# A minibinder interface on a DUF1801 domain-containing protein

A tyrosine on a loop of the target lies among side chains from two helices of the binder, forming a hydrophobic patch in a site rich in polar and charged groups. The target is a DUF1801 domain-containing protein from Gammaproteobacteria, and the binder is a 78-residue minibinder. Every structure and binding outcome described here is a computational prediction, not a measurement.

Target sequence: MSNNRINSLLEDIRHQSEERYALVQALREMIASAGDDVTEEVKYGGFLFSSQRDFAGVFSYTRHVSVELSEGARLDDPHNVLEGGGKHRRHIKLQSLADIEQKQVGEYVRAAYRHQS

Starting binder sequence: ETLQELYEKYKDVLRKLMREFLKENKKFIKESDNDLDIPIKFLEFLKKKGMPSDAEAQVVALRIFNEFMDDIDEIKKQ

Predicted starting complex, target first:
Amino acid sequence: MSNNRINSLLEDIRHQSEERYALVQALREMIASAGDDVTEEVKYGGFLFSSQRDFAGVFSYTRHVSVELSEGARLDDPHNVLEGGGKHRRHIKLQSLADIEQKQVGEYVRAAYRHQS
Amino acid sequence: ETLQELYEKYKDVLRKLMREFLKENKKFIKESDNDLDIPIKFLEFLKKKGMPSDAEAQVVALRIFNEFMDDIDEIKKQ
């Protein structure tokens, strides 16, 4: 079931950039598919995904989209795509749909989901 | 209210507060290399200033934050 807040944010992003909208939609679908218990809410100005706790998010910025990994500091980074220096959070920056495969985003999303399970 | 209506209603006060945030948090901004940490700091700043902090307010605030990405980049270079 669609959330009004989710749809409102999607339309706001689409108004700003069709390209970012398409990227956001692809990432949302990938993250929601990590498990049957995944829920989504609008928080911090983006899309935050949880099961036992929050584990990932999708955030549309001016020049890129970020996949935020709530406990990304605990993940292995075999492809050297994790950015950020905080105690917990890491992110992957994406410029296009091609980056999803090129940066192995699915691998990190699945790892993040397993870590909070 | 729609997100566009909220944006139009609050954009000027949020831009003023964003400029204050940039002035007061230059060290934090310069030292941070996480996309979400700076936006979250701005949302906390707004809450301390008494601004609404619900989900829609956060979306509008981040939209304003995005208008200042060049200013943030400039601070990081200093």

In the starting model, binder L36, I40, L43 and Q58 surround that tyrosine, target Y44. The binder loop preceding helix 2 lies against the target's strands, while helix 3 runs from target R5 toward target R63. Each design makes one edit to the current lead, which is initially the starting binder.

## The binder loop and the first turns of helix 3

The design carrying D35→L is predicted to fall far short of the current lead in binding the target. Binder D35, in the loop, rests against target Y61 and H91, hydrogen-bonds to H64 and S66, and forms a salt bridge with K93. A leucine side chain can make none of these polar links, which may be why the variant has no reliable bound arrangement.

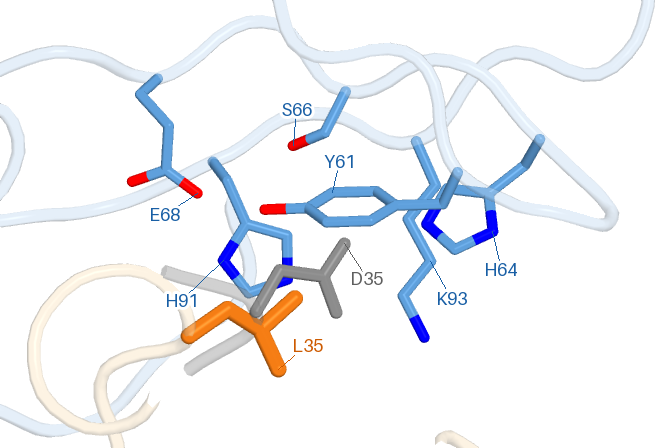
D35→L beside target Y61, H64, S66, H91 and K93, with the old side chain in gray, the new one in orange and target residues in blue. The close-ups each come from a single predicted structure, whose polar contacts are dashed; only those that persist from model to model count as bonds in the text.

R63→K greatly weakens predicted binding. Binder R63, on helix 3, forms a salt bridge with target D12. Lysine keeps the charge, yet the variant cannot be placed with confidence, suggesting that arginine's reach or its broad guanidinium group matters.

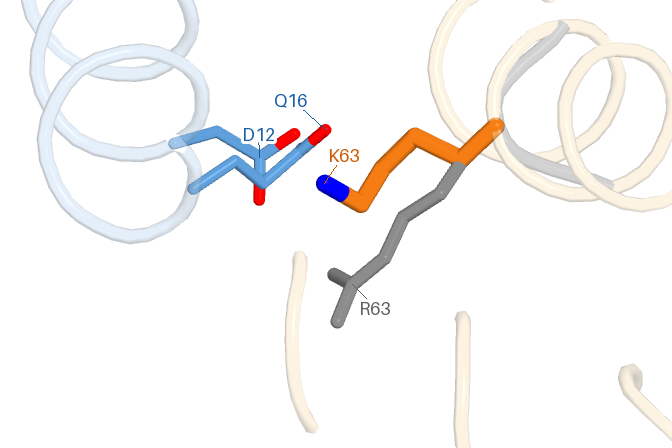
Binder R63→K near target D12 and Q16, with the variant laid onto the earlier design's pose.

N34→H is expected to weaken binding to the target sharply. Binder loop residue N34 hydrogen-bonds to the backbone of target R89. Histidine keeps that bond, adds others to target E68 and the R90 backbone, and lies against both arginines. However, binder D35 loses its salt bridge to target K93, and binder Q58 its packing against target Y44. The larger ring may gain local contacts at the expense of more valuable ones.

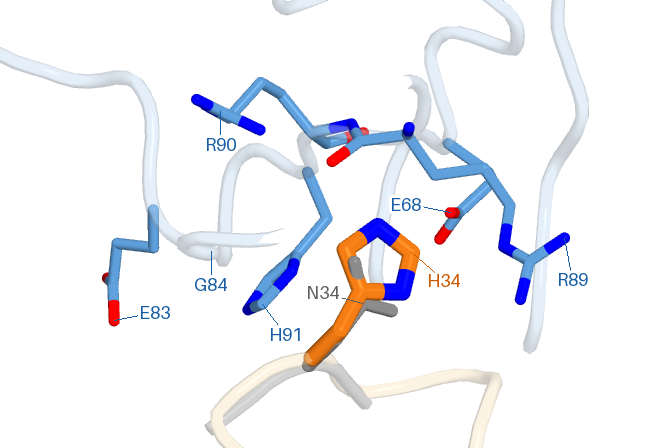
N34→H among target E68, G84, R89, R90 and H91.

After D33→Q, the modelled interface is plausibly much less stable. Binder D33, also in the loop, sits against target G84 and hydrogen-bonds to the G85 backbone. Glutamine finds no lasting contact, and the binder docks differently. A short, charged hydrogen-bond acceptor may suit this glycine-rich stretch better than a longer, neutral amide.

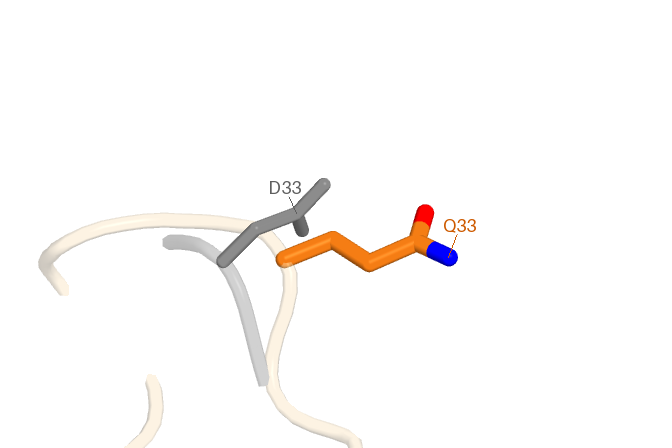
D33→Q with the old binder laid onto the new pose, where no target residue is close enough to be drawn.

For A55→K, the computed call is far worse. Binder A55, near the start of helix 3, nestles against target R5. Lysine would bring bulk and a like charge beside that arginine, and either could account for the lack of a convincing bound model.

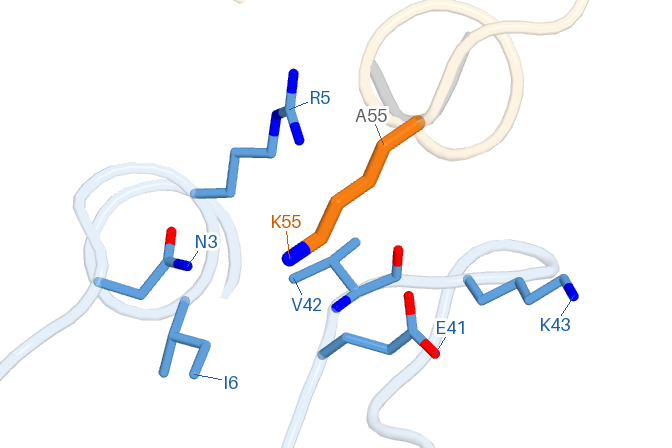
A55→K near target N3, R5, I6, E41 and K43, with the variant laid onto the earlier design's pose.

The D35→F variant is dropped, as it is predicted to bind the target far worse. Phenylalanine still touches target Y61 but gives up aspartate's contacts with H64, S66, H91 and K93. Aromatic packing appears to be a poor substitute for the loop's polar network.

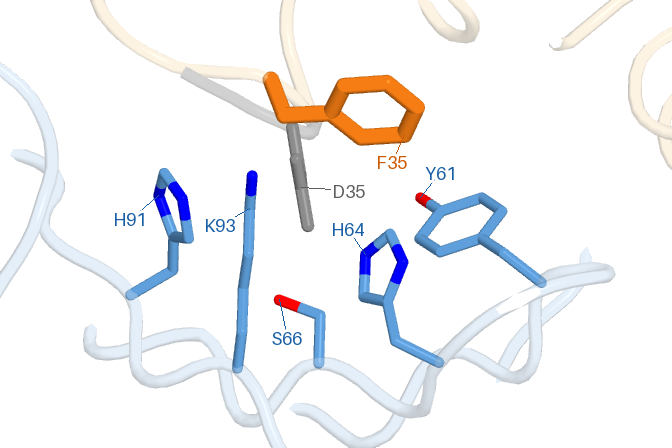
D35→F beside target Y61, H64, S66, H91 and K93.

The design carrying D35→N is predicted to underperform the current lead by a wide margin. Asparagine is about the size of aspartate and can still hydrogen-bond, but it cannot form the salt bridge with target K93. No trustworthy placement emerges, which points to a need for the carboxylate itself.

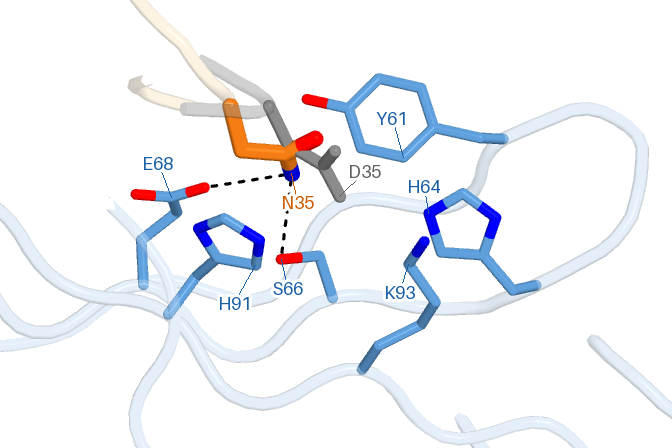
D35→N beside target Y61, H64, S66, E68, H91 and K93.

D33→S severely weakens computed binding. Aspartate's contacts with target G84 and G85 disappear, serine finds no consistent partner, and the binder adopts a different pose. Since a smaller neutral residue fares as poorly as a larger one, this loop position probably depends on aspartate's charge and shape.

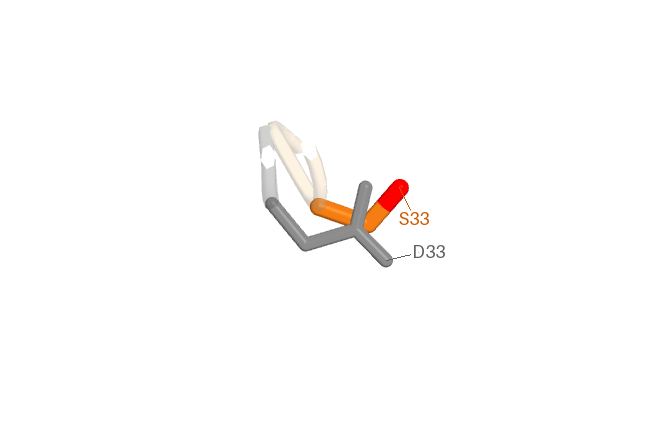
D33→S with the old binder laid onto the new pose, where no target residue lies near enough to be drawn.

V59→Q is predicted to make binding to the target much weaker. Binder V59, on helix 3, fits against target L9 and G45. With glutamine, the binder's position is uncertain, perhaps because a long polar side chain is ill suited to this compact, nonpolar contact.

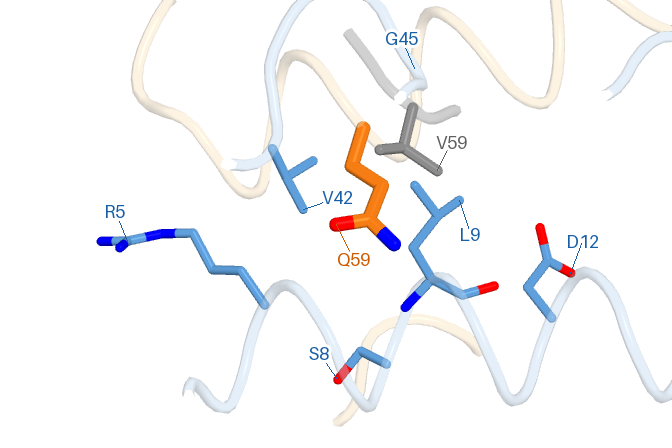
V59→Q near target R5, S8, L9, V42 and G45, with the variant laid onto the earlier design's pose.

## Helix 3 along the target's loops

After M69→E, the modelled interface is plausibly more stable. Binder M69, further along helix 3, only grazes target T62 and R63. Glutamate packs against both, hydrogen-bonds to the side chain and backbone of T62, and forms a salt bridge with target R63. An acid seems to complement this polar, basic loop, although binder D35 now also sits near the like-charged target E68. This design becomes the current lead, and E69 is carried forward.

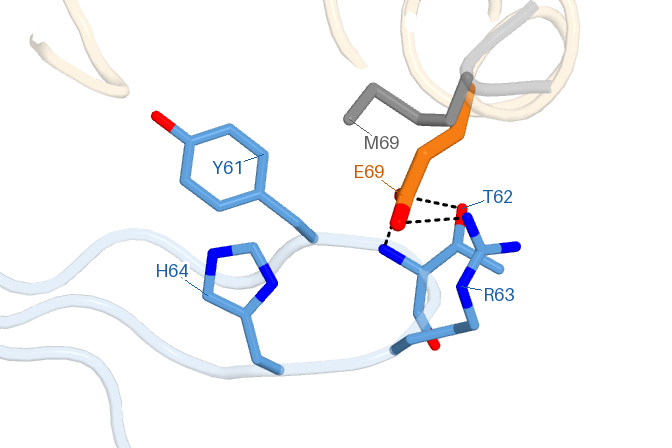
M69→E beside target Y61, T62, R63 and H64.

For Q58→Y, the predicted call is far worse. Binder Q58, on helix 3, both leans on target Y44 and hydrogen-bonds to its backbone. The variant yields no dependable complex, possibly because a rigid aromatic ring cannot fill both roles in the space available.

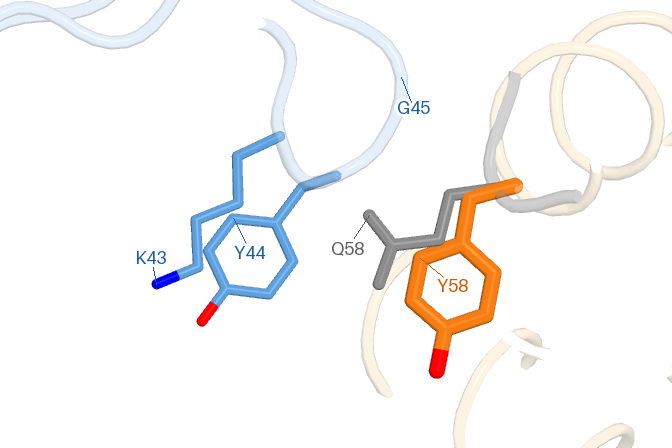
Q58→Y beside target K43, Y44 and G45.

The N34→H variant, now built on the E69 lead, is dropped, with far worse predicted binding. In this lead, binder N34 hydrogen-bonds to target E68, R89 and H91. Histidine bonds to E68 and the R89 backbone and rests on R89, but misses H91. Packing is also lost between binder Q58 and target Y44, and between binder E69 and target T62. As before, the ring seems to disturb contacts well beyond the loop.

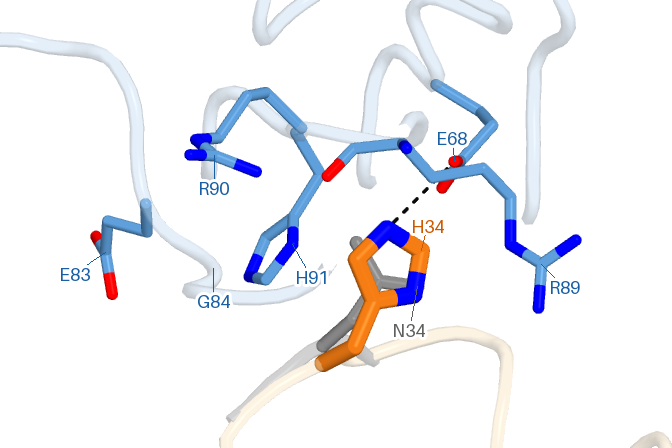
N34→H among target E68, E83, G84, R89, R90 and H91.

## The salt bridges to target K93 and D12

The design carrying D35→L on the E69 background is predicted to underperform the current lead. Leucine stays against target Y61 and H91 but forfeits the polar links to H64, S66 and K93. Binder N34 trades its bonds to target R89 and H91 for one to the G85 backbone, binder L36 leaves target Y44, and binder L3 reaches target D12. The penalty is milder than for the same edit in the starting binder, but removing the like charge near target E68 apparently does not repay the lost bonds.

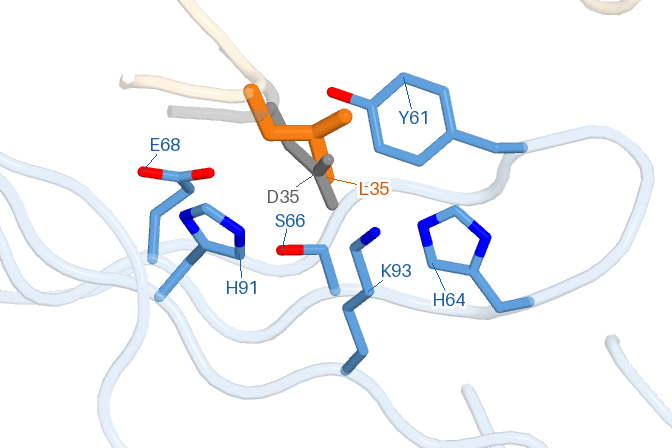
D35→L among target Y61, H64, S66, E68, H91 and K93.

R63→P greatly weakens modelled binding. Binder R63's salt bridge to target D12 vanishes, and proline makes no persistent contact. Binder N34 also loses its bonds to target R89 and H91, while new contacts appear at target R5 and Y61. Proline may distort helix 3, but the lysine result suggests that losing arginine is costly in itself.

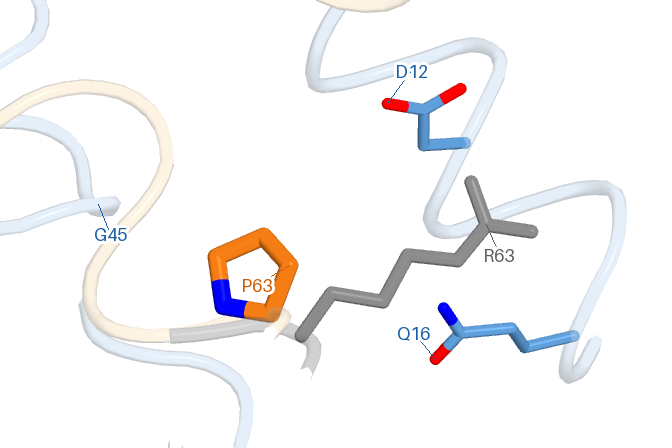
Binder R63→P near target D12, Q16 and G45.

## Helix 3 beside target S60 and Y61

L62→K is predicted to strengthen binding to the target. In the current lead, binder L62 touches target Y44 and G45. Lysine lies along G45 and Y61 and hydrogen-bonds to the target S60 backbone. Its hydrocarbon stem probably supplies leucine-like packing while its amine reaches a carbonyl. Binder D35 gains a backbone hydrogen bond with target Y61, and binder E69 settles against Y61 while giving up its bond to the target T62 side chain and its packing against target R63. This design, with both K62 and E69, becomes the current lead.

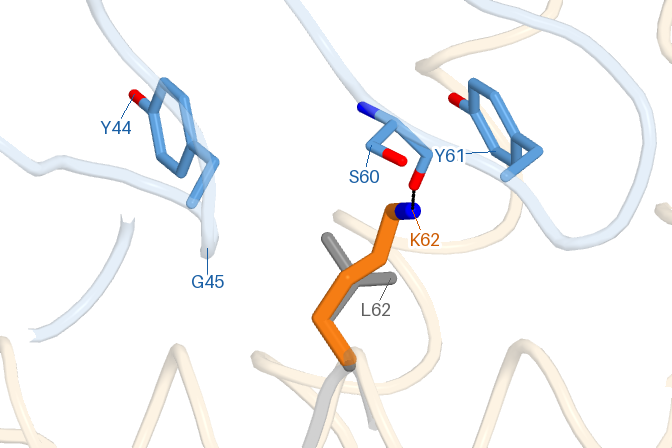
L62→K beside target Y44, G45, S60 and Y61.

After N66→I, the computed interface is plausibly far less stable. Binder N66 makes hydrogen bonds involving backbone atoms with target S60 and T62, and rests on Y61. Isoleucine merely brushes all three. Binder E69 loses its packing against target Y61 and T62 but regains a hydrogen bond to T62, and binder L36 and F65 gain contacts with target R89 and Y61, respectively. This strand end seems to need a hydrogen-bonding partner, which a branched hydrocarbon cannot be.

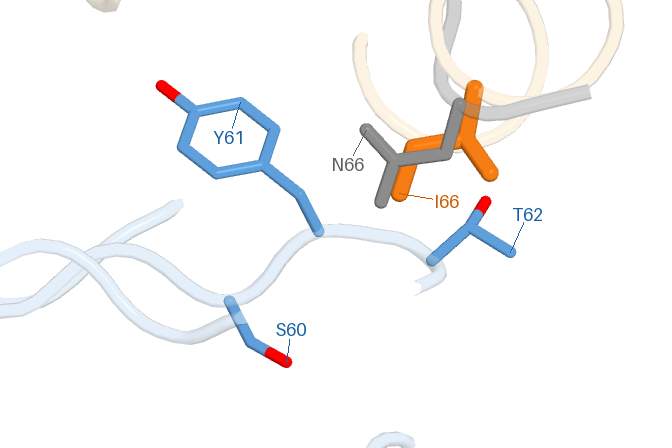
N66→I beside target S60, Y61 and T62.

## The whole interface

The best design overall is L62→K + M69→E. It is predicted to bind far better than the starting binder, and its interface is modelled with confidence.

Final binder sequence: ETLQELYEKYKDVLRKLMREFLKENKKFIKESDNDLDIPIKFLEFLKKKGMPSDAEAQVVAKRIFNEFEDDIDEIKKQ

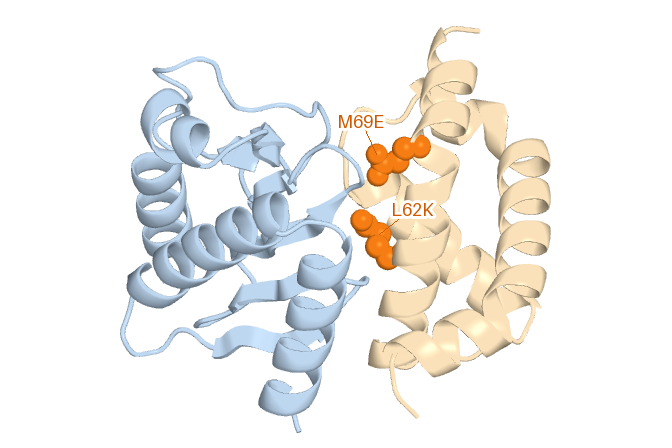
The final complex, with the target in pale blue, the binder in pale orange and the side chains of L62→K + M69→E as orange spheres.

The predictions favor a binder that surrounds its hydrophobic contacts with closely fitted polar groups. In the binder loop, they favor aspartate at 33 for the target's glycine-rich stretch, asparagine at 34 for target E68, R89 and H91, and aspartate at 35 for target H64, S66 and K93. Binder L36, I40 and L43 cover target Y44, while binder D37 and E56 pair with target R89 and R5, although no edit tests these five positions.

Along helix 3, the models prefer compact nonpolar residues at 55 and 59, and arginine at 63 opposite target D12. They also favor side chains that hydrogen-bond to the target's backbone: glutamine at 58, lysine at 62, asparagine at 66 and glutamate at 69. Both retained edits add such a bond, and E69's persists in the final model even though its salt bridge does not.

The predictions argue against neutralizing binder D33 or D35, placing rings at 34 or 58, and introducing long polar side chains at 55 or 59. They likewise disfavor proline at 63 and a branched hydrocarbon at 66. Even seemingly conservative edits, such as D35→N and R63→K, are expected to cost a great deal at the salt bridges to target K93 and D12.